# Reading an Interface One Substitution at a Time: a Nanobody and UPF0102 Protein RSc3265

The target is UPF0102 protein RSc3265 from *Ralstonia nicotianae*, possibly one domain of it.

Target sequence: MHAPQPAPSPPGAAATGEAAEDRALRYLQARGLSVIARNYRCKTGEIDLVMRDVAGTLVFVEVRARVARSAQRFGGAAASVTPAKQRRLIAAAEDFLAGHPGEVPACRFDVIAIDGTRIEWMRDAFGVEA

Starting nanobody, numbered straight along the chain: EVQLQASGGGFVQPGGSLRLSCAASGSTSNILYIGWFRQAPGKEREFVSAISLVFSGSSYYADSVKGRFTISRDNSKNTVYLQMNSLRAEDTATYYCAPSARFRSPAEYDYWGQGTQVTVSS

Co-folded model of the target and the binder:
């Protein structure tokens, strides 16, 4: 039934992750946000989606596929983003903004959690704190 | 290029309060953070507090000042304030404000200006 993969499932894992990100993108677009960038990478981290809301705010989005049931019981997707992951997201956002021409707009971090058919959108899920 | 000027220092007794100002001249449009740092004679400069100009949830404090100091920003001005309450002798230092593109560190900022002196003594 399950044969060992000859390499770490790169095509299947990439397709699964992109499917979740595609669902998150469509979900946010349906709610008025527009895409600025996908899969932004730099040396300090990565951002799944960079979006802009109707007010012009830049929204840095972390997409979490398959949220554990215990995380759902204890505060949802925002409680499951570790401080280390938050620091990497913040660092990647700082890198993205360093290349931004002109005035830098207001910014926030959102989380989209996907568990089967259910999507949860946690707006302003964490701030930049020491 | 932006210039930041710290002001509002002075002499105060322990337990007293001061409000420092950091006024920007020039454009702040590419600044993500404004931070307060302090340096006592013979000591290294240390982080005090920072405010993000762009991120929500945006105020940070060194452990030694949490609960006593409050950083804030005038929404209509390029001015950041540090309200310092319950001042102690160990808060005596020259206070500087600096711009930053990084969360906790203004490592790319080479010029600090003269700062403003805060002296807390009986």
């Amino acid at each position: 039934m399950h044969a060992p993969q000859p390499a770490p499932s790169p095509p299947g894992a990439a397709a699964t992750g992109e499917a979740a990100e595609d669902r998150a993108l469509r979900y946010l677009q349906a709610r008025g946000l527009s895409v600025i960038a996908r899969n932004y990478r730099c040396k300090t981290g990565e951002i799944d989606l960079v979006m802009r809301d109707v007010a012009g705010t830049l929204v840095f989005v972390e997409v979490r596929a398959r949220v554990a049931r215990s995380a759902q019981r204890f505060g949802g997707a925002a409680a499951s983003v570790t401080p280390a992951k938050q620091r990497r997201l913040i660092a990647a956002a700082e890198d993205f903004l360093a290349g931004h021409p002109g005035e830098v707009p207001a910014c926030r971090f959102d989380v989209i959690a996907i568990d089967g058919t259910r999507i949860e959108w946690m707006r302003d899920a964490f701030g930049v704190e020491a | 290029e932006v210039q930041l000027q710290a002001s509002g220092g002075g002499f105060v007794q322990p337990g007293g309060s001061l409000r420092l100002s950091c006024a920007a001249s020039g454009s702040t449009s590419n600044i993500l953070y404004i931070g307060w740092f302090r340096q006592a004679p013979g000591k290294e400069r240390e982080f005090v507090s920072a405010i993000s100009l762009v991120f929500s949830g945006s105020s940070y404090y060194a452990d030694s000042v949490k609960g006593r100091f409050t950083i804030s920003r005038d929404n209509s001005k390029n001015t950041v304030y540090l309200q310092m309450n319950s001042l102690r002798a160990e808060d005596t230092a020259t206070y500087y404000c600096a711009p930053s593109a990084r969360f906790r560190s203004p490592a790319e900022y080479d010029y600090w200006g003269q700062g403003t002196q805060v002296t807390v003594s009986s």

Every structure and binding outcome below is calculated, not measured.

## Serine 56 to isoleucine, glycine 57 to glutamine

Q: Do serine 56 to isoleucine and glycine 57 to glutamine, both in CDR2, strengthen the starting design's hold on the target?

A: No, predicted binding stays roughly where it was, so the starting design remains the current lead. The binder's Ser56 pairs backbone to backbone with target Cys107 and hydrogen-bonds to target Asp124. Ile56 keeps the pairing but swaps Asp124 for packing on Arg108. Gln57 now hydrogen-bonds to Asp124, where Gly57 made only light contact with Gly127 and Val128. One polar contact probably makes up for the other.

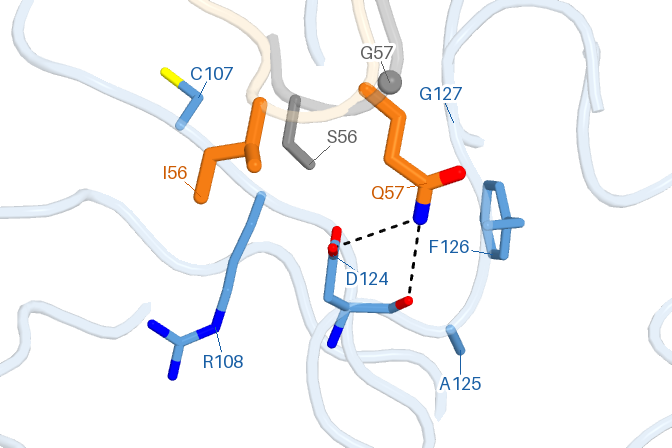
Serine 56 to isoleucine and glycine 57 to glutamine, with the old side chains gray, the new ones orange, and target residues including Cys107, Arg108 and Asp124 blue. In every panel, a dashed line is a polar contact in that particular model; the description keeps to bonds found in a majority of the models.

## Asparagine 30 to tyrosine, glycine 57 to aspartate, serine 58 to arginine

Q: Do asparagine 30 to tyrosine in CDR1, with glycine 57 to aspartate and serine 58 to arginine in CDR2, favor or disfavor binding?

A: They disfavor it strongly, by prediction, and the lead stands. No trustworthy placement emerges for this variant. In the lead, all three binder residues only graze the target: Asn30 near Gly102 and Val104, the other two near Val128. Asp57 may be unwelcome because target Asp124, also negative, is close by, but the three substitutions cannot be separated.

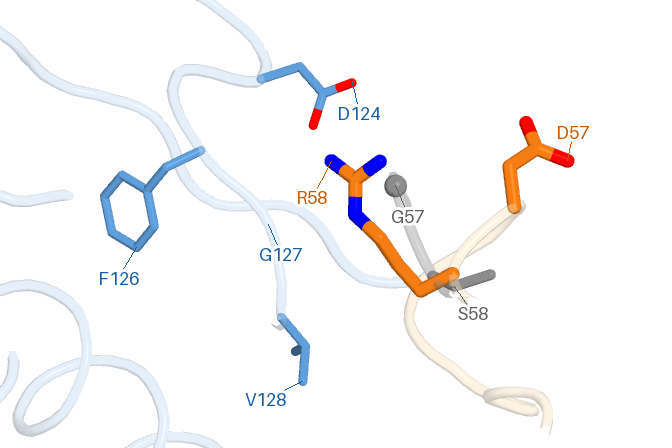
Serine 58 to arginine and glycine 57 to aspartate, near target Asp124, Phe126, Gly127 and Val128.

## Leucine 32 to isoleucine, serine 56 to asparagine

Q: True or false: the variant with leucine 32 to isoleucine (CDR1) and serine 56 to asparagine (CDR2) would outperform the current lead.

A: False, it is predicted to fall far short, and the lead is unchanged. The binder's Leu32 packs against target Glu94, Leu97 and Val104, while Ser56 holds Cys107 and Asp124. The model cannot place the variant reliably, so its new contacts are unknown. Both swaps are mild, greasy for greasy and polar for polar, and the old contacts do not explain so large a drop.

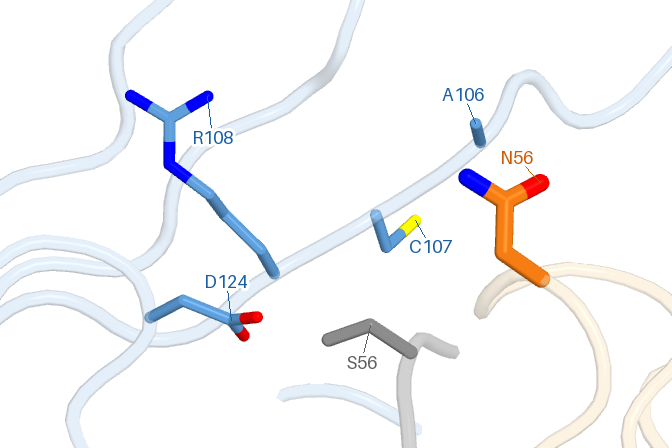
Serine 56 to asparagine, with the variant laid onto the earlier design's pose, near target Ala106, Cys107, Arg108 and Asp124.

## Serine 56 to glycine, phenylalanine 103 to leucine

Q: Do serine 56 to glycine in CDR2 and phenylalanine 103 to leucine in CDR3 strengthen the binder's grip?

A: No, binding is expected to get much weaker, and the lead stays put. Phe103 packs on target Val128, Glu129 and Ala130, while its backbone hydrogen-bonds to Glu94. The variant has no dependable pose. Gly56 has no side chain to reach Asp124, and Leu103 is smaller than phenylalanine; either loss may contribute, and this pair cannot say which.

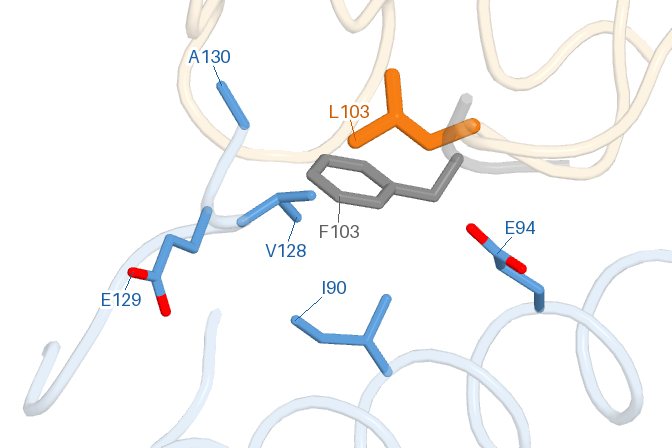
Phenylalanine 103 to leucine, near target Ile90, Glu94, Val128, Glu129 and Ala130.

## Glycine 57 to proline

Q: Does glycine 57 to proline, in CDR2, favor or disfavor binding to the target?

A: It favors binding, by prediction, and Pro57 is carried forward in a new current lead. The contacts do not explain why. Pro57 merely brushes target Gly127, much as Gly57 did. Elsewhere the binder even loses contacts: Ser29 no longer packs on Glu103 or pairs with Val104, and Phe55 leaves Ala93. Proline is stiffer than glycine, which might help steady the loop, but nothing here shows that directly.

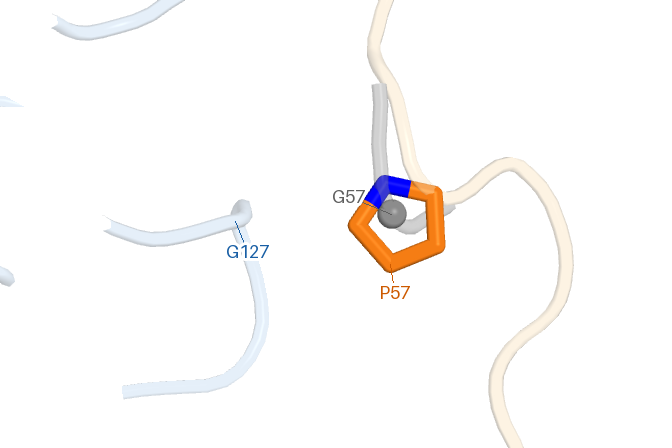
Glycine 57 to proline, near target Gly127.

## Asparagine 30 to lysine, tyrosine 33 to proline

Q: True or false: with asparagine 30 to lysine and tyrosine 33 to proline, both in CDR1, the variant would outperform the current lead.

A: False, it is predicted to do far worse, and the Pro57 design remains the lead. The binder's Tyr33 packs on target Glu94 and hydrogen-bonds to it; Asn30 lies loosely by His100 and Gly102. No confident arrangement is found for the variant. Proline has neither an aromatic ring nor a hydroxyl to offer Glu94, a likely cost, though Lys30 changes at the same time.

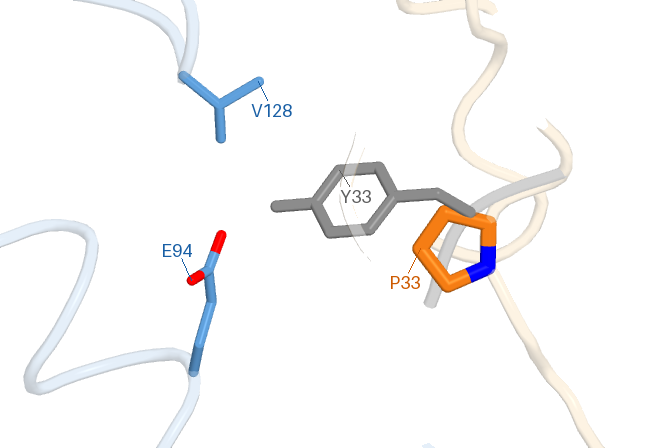
Tyrosine 33 to proline, with the variant laid onto the earlier design's pose, near target Glu94 and Val128.

## Tyrosine 33 to arginine, alanine 101 to glycine, phenylalanine 103 to tyrosine

Q: Do tyrosine 33 to arginine in CDR1, and alanine 101 to glycine and phenylalanine 103 to tyrosine in CDR3, strengthen binding?

A: No, the model expects much weaker binding, and the lead is kept. All three binder positions lie near target Glu94: Tyr33 and Phe103 hydrogen-bond to it, and Ala101 skims it. The variant's pose is unreliable. Arginine's positive charge should suit Glu94, yet it evidently does not rescue this combination, perhaps because the aromatic ring is gone.

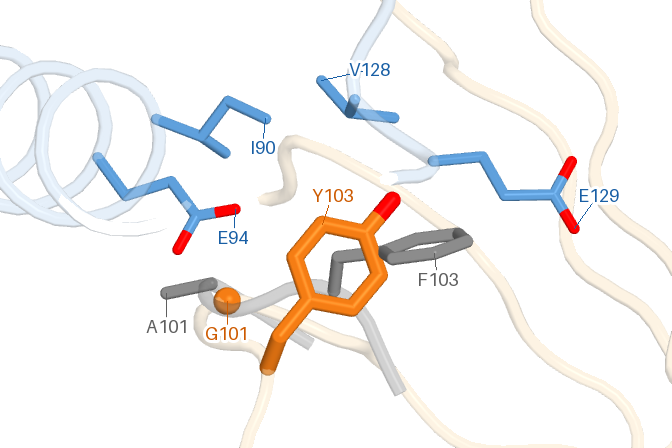
Phenylalanine 103 to tyrosine and alanine 101 to glycine, with the variant laid onto the earlier design's pose, near target Ile90, Glu94, Val128 and Glu129.

## Serine 100 to valine

Q: Does serine 100 to valine, in CDR3, favor or disfavor binding?

A: It disfavors binding, by prediction, so Ser100 stays in the lead. Neither side chain has a lasting contact with the target, so any effect must be indirect. Ser29 regains Glu103 and Val104, and Phe55 regains Ala93, but the backbone hydrogen bond from the binder's Phe103 to target Glu94 disappears. That lost polar contact may outweigh the gains.

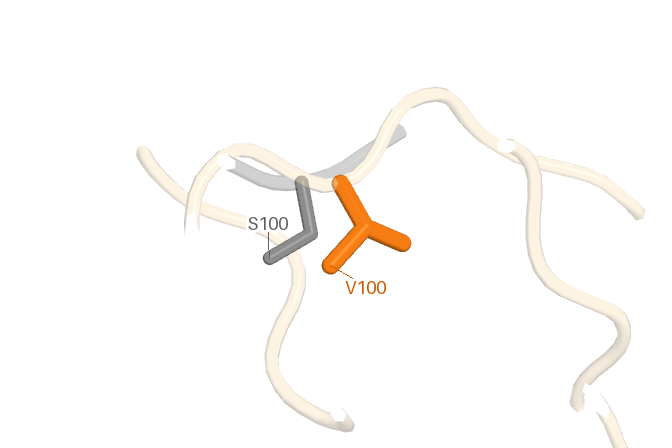
Serine 100 to valine, with no target residue close enough to be drawn.

## Leucine 32 to phenylalanine

Q: True or false: the leucine 32 to phenylalanine variant, changed in CDR1, would outperform the current lead.

A: False, it is predicted to underperform, and Leu32 is retained. Leu32 packs on target Glu94, Leu97 and Val104. Phe32 still covers Leu97 and Val104 but trades Glu94 for Ala98, and the binder's Val54 loses its packing on Cys107. Phenylalanine is probably too bulky for this greasy spot.

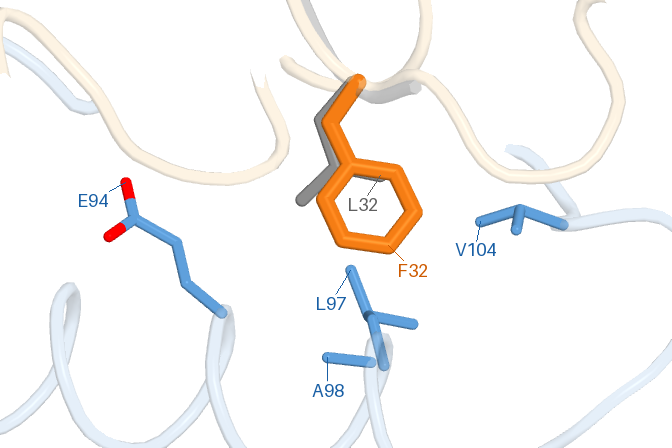
Leucine 32 to phenylalanine, near target Glu94, Leu97, Ala98 and Val104.

## Tyrosine 33 to serine

Q: Does tyrosine 33 to serine, in CDR1, strengthen how the binder holds onto the target?

A: No, predicted binding becomes far weaker, and the lead keeps Tyr33. With only one substitution, the loss belongs to this position. Tyr33 both packs on and hydrogen-bonds to target Glu94, whereas the variant has no believable pose. Serine retains a hydroxyl but is small and lacks the ring, so polarity alone is probably not enough.

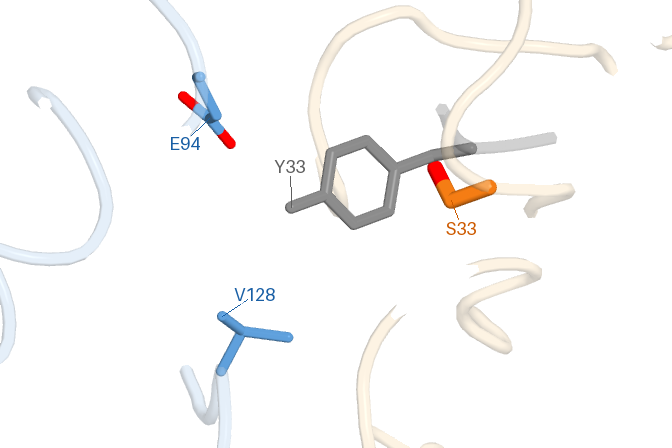
Tyrosine 33 to serine, near target Glu94 and Val128.

## Asparagine 30 to glycine, tyrosine 33 to asparagine, arginine 104 to valine

Q: Do asparagine 30 to glycine and tyrosine 33 to asparagine in CDR1, with arginine 104 to valine in CDR3, favor or disfavor binding?

A: They disfavor it heavily, by prediction, and the lead is unchanged. In the lead, the binder's Arg104 forms a salt bridge with target Glu129, and Tyr33 engages Glu94. No secure pose survives. Valine carries no charge for Glu129 and asparagine has no ring, so both losses may matter; their shares are unknown.

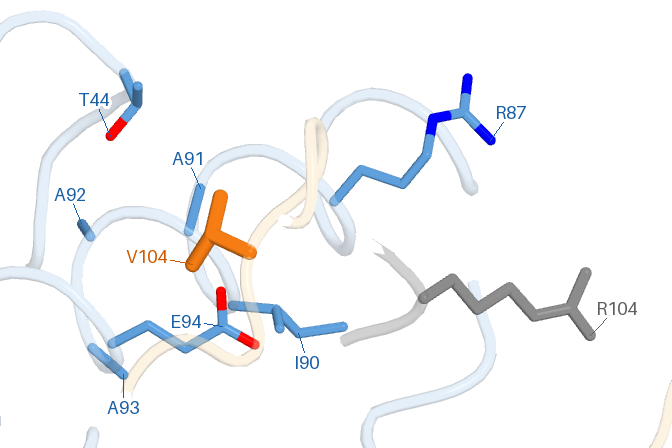
Arginine 104 to valine, with the variant laid onto the earlier design's pose, near target residues including Arg87, Ile90, Ala91 and Glu94.

## Asparagine 30 to arginine, serine 52 to alanine

Q: True or false: the variant with asparagine 30 to arginine (CDR1) and serine 52 to alanine (CDR2) would outperform the current lead.

A: True, it is predicted to outperform it, and both substitutions join Pro57 in a new lead. Asn30 only grazed His100 and Gly102; the Arg30 side chain hydrogen-bonds to the target's backbone at Ala98, His100 and Gly102. Ser29 also regains Glu103 and Val104. Residue 52 has no steady target contact before or after. Arginine's long polar side chain plausibly helps, but the pair was not split.

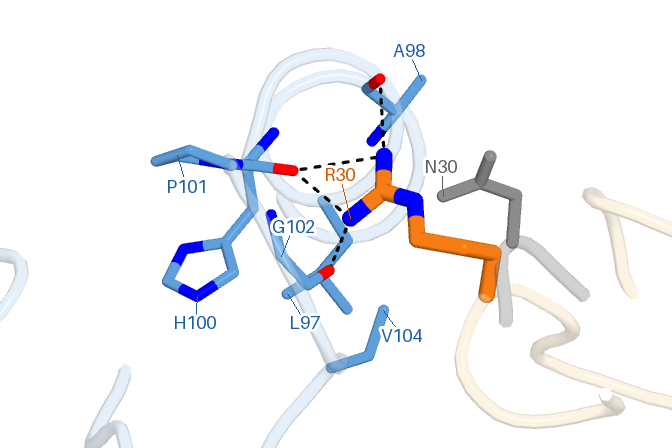
Asparagine 30 to arginine, near target residues including Ala98, His100, Gly102 and Val104.

## Serine 56 to arginine, serine 100 to valine, phenylalanine 103 to leucine

Q: Do serine 56 to arginine in CDR2, and serine 100 to valine and phenylalanine 103 to leucine in CDR3, strengthen binding?

A: Yes, predicted binding strengthens, and all three are carried into a new lead. Ser56 had only skimmed Gly127. Arg56 packs on target Asp124, Phe126 and Gly127, hydrogen-bonds to Asp124's backbone and forms a salt bridge with Glu129. Leu103 keeps its backbone hydrogen bond to Glu94 and its packing on Val128, but leaves Glu129. Val100 still touches nothing. The binder's Arg102 gains a salt bridge with Asp95, while Val54, Phe55 and Tyr60 each lose a packing contact. Arg56's new charge pairing may help, though the credit is shared for now.

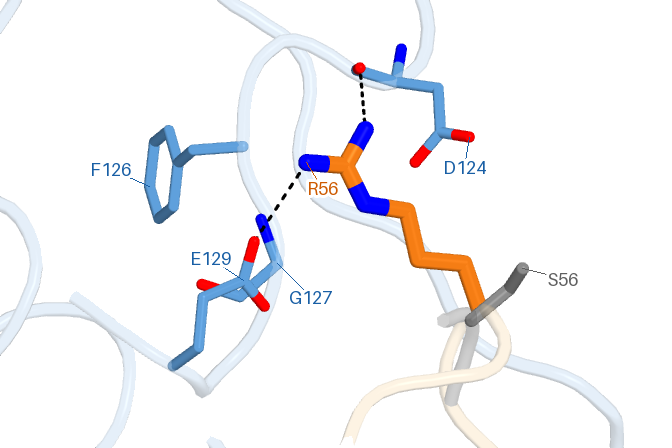
Serine 56 to arginine, near target Asp124, Phe126, Gly127 and Glu129.

## Arginine 30 to glutamate, tyrosine 33 to leucine, leucine 103 to phenylalanine

Q: Do arginine 30 to glutamate and tyrosine 33 to leucine in CDR1, with leucine 103 to phenylalanine in CDR3, favor or disfavor binding?

A: They disfavor it by a wide margin, by prediction, and the lead holds. The binder settles in a different pose. Phe103 packs among target Phe60, Leu97, Cys107, Arg108, Phe109 and Val128, but Glu30 barely meets Val128, and Leu33 packs on Glu94 and Leu97 without a hydrogen bond. The greasy contacts gained apparently do not repay the polar ones lost.

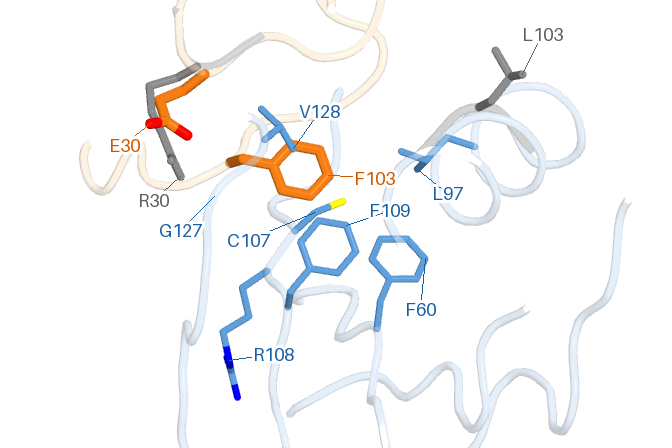
Leucine 103 to phenylalanine and arginine 30 to glutamate, with the old binder laid onto the new pose, near target residues including Phe60, Leu97, Cys107 and Phe109.

## Arginine 56 to serine

Q: True or false: the arginine 56 to serine variant, changed in CDR2, would outperform the current lead.

A: False, it is predicted to underperform, and Arg56 stays. This isolates position 56 in the present lead. Ser56 pairs by backbone with target Val128, and neighboring Val54, Phe55 and Pro57 gain packing, but the salt bridge to Glu129 and the contacts with Asp124 vanish. The missing positive charge is the likely cost.

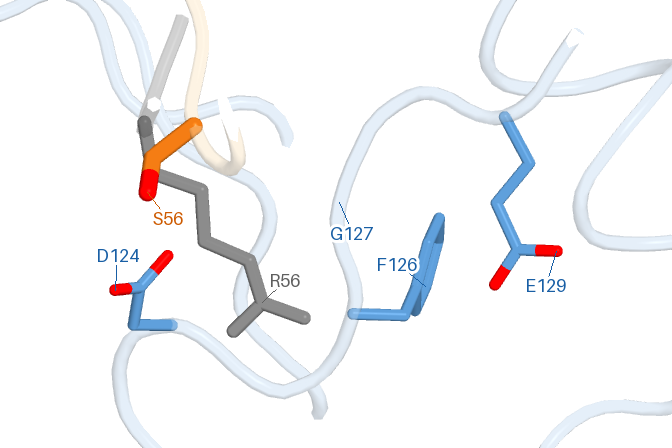
Arginine 56 to serine, near target Asp124, Phe126, Gly127 and Glu129.

## Phenylalanine 55 to valine, arginine 104 to histidine

Q: Do phenylalanine 55 to valine in CDR2 and arginine 104 to histidine in CDR3 strengthen the binder's hold?

A: No, the prediction is for much weaker binding, and the lead is unaltered. The binder's Phe55 packs on target Cys107, Phe109 and Val128. The Arg104 side chain hydrogen-bonds to the backbone of Val128 and Ala130, despite sitting near like-charged Arg87. The variant's pose is not credible. Valine is smaller and has no ring, and histidine is shorter than arginine; either could hurt.

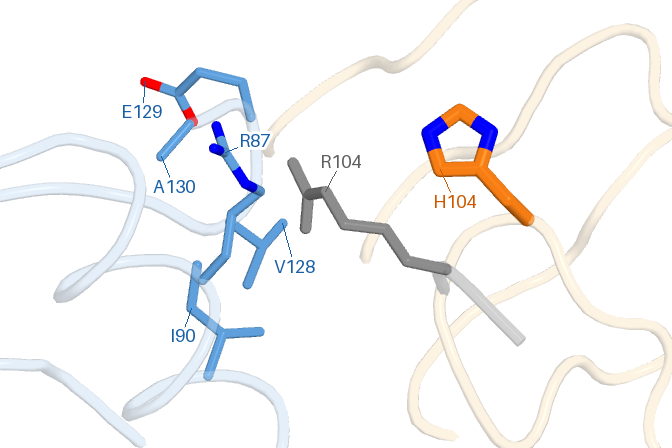
Arginine 104 to histidine, with the variant laid onto the earlier design's pose, near target Arg87, Ile90, Val128, Glu129 and Ala130.

## Alanine 101 to serine, glutamate 108 to aspartate

Q: Do alanine 101 to serine and glutamate 108 to aspartate, both in CDR3, favor or disfavor binding?

A: They do neither, by prediction, and the lead is left as it was. Ser101 skims target Glu94 just as Ala101 did, and residue 108 has no steady target contact in either form. Small changes at the edge of the interface plausibly matter little.

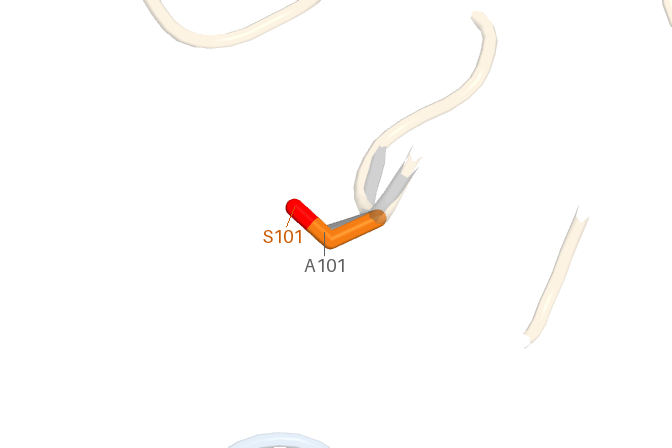
Alanine 101 to serine, with no target residue close enough to be drawn.

## Proline 57 to glycine

Q: True or false: the proline 57 to glycine variant, changed in CDR2, would outperform the current lead.

A: False, it is predicted to underperform, so Pro57 remains. Pro57 itself has no steady target contact, and Gly57 only grazes Val128 and Glu129. Around it, though, Arg56 loses Gly127 and its salt bridge with Glu129, and Leu103 loses Val128, while Phe55 gains Leu97. Proline's benefit may therefore be indirect, through its neighbors.

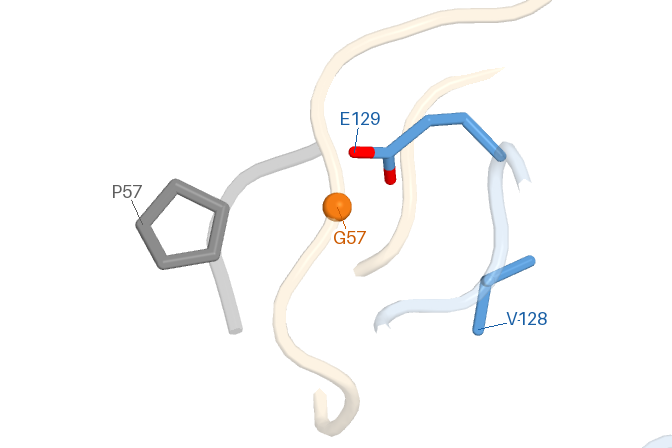
Proline 57 to glycine, near target Val128 and Glu129.

## The design that stands at the end

The best design overall is the lead from the arginine 56, valine 100 and leucine 103 trial, which also carries Arg30, Ala52 and Pro57. It is predicted to bind far better than the starting nanobody.

Final sequence: EVQLQASGGGFVQPGGSLRLSCAASGSTSRILYIGWFRQAPGKEREFVSAIALVFRPSSYYADSVKGRFTISRDNSKNTVYLQMNSLRAEDTATYYCAPVARLRSPAEYDYWGQGTQVTVSS

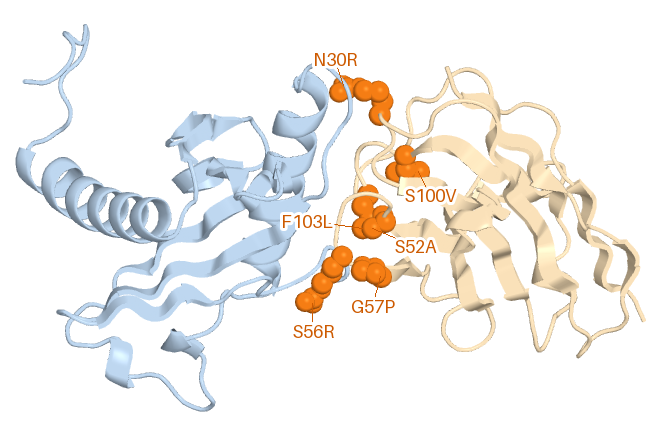
The whole final complex, with the target pale blue, the binder pale orange, and the side chains that differ from the start shown as orange spheres.

## What this target wants from a binder

The predictions favor a greasy center ringed by well-placed polar and positive groups. Tyr33 is the clearest requirement: its ring and hydrogen bond serve target Glu94, and every replacement tried fares far worse, serine even on its own. Leu32 suits the patch around Leu97 and Val104; phenylalanine there is worse, and isoleucine failed only in company. Phe55 covers Cys107, Phe109 and Val128, and a large aromatic looks sensible, though valine was never tested alone.

Positive charge suits the acidic stretches. Arg56, facing Asp124 and Glu129, is supported by its own reversal. Arg30, reaching the backbone around His100, and Arg104, near Glu129, look useful, but their evidence comes from combined substitutions. Proline is favored over glycine at 57 in both directions tested, for reasons the contacts only partly reveal.

Some questions stay open. Leu103 belongs to the best design but also to a failed pair, and Val100 hurt alone before being carried in a successful trio. The predictions advise against removing the ring at 33, enlarging 32 or giving up the charge at 56, and suggest caution with acidic residues at 30 and 57.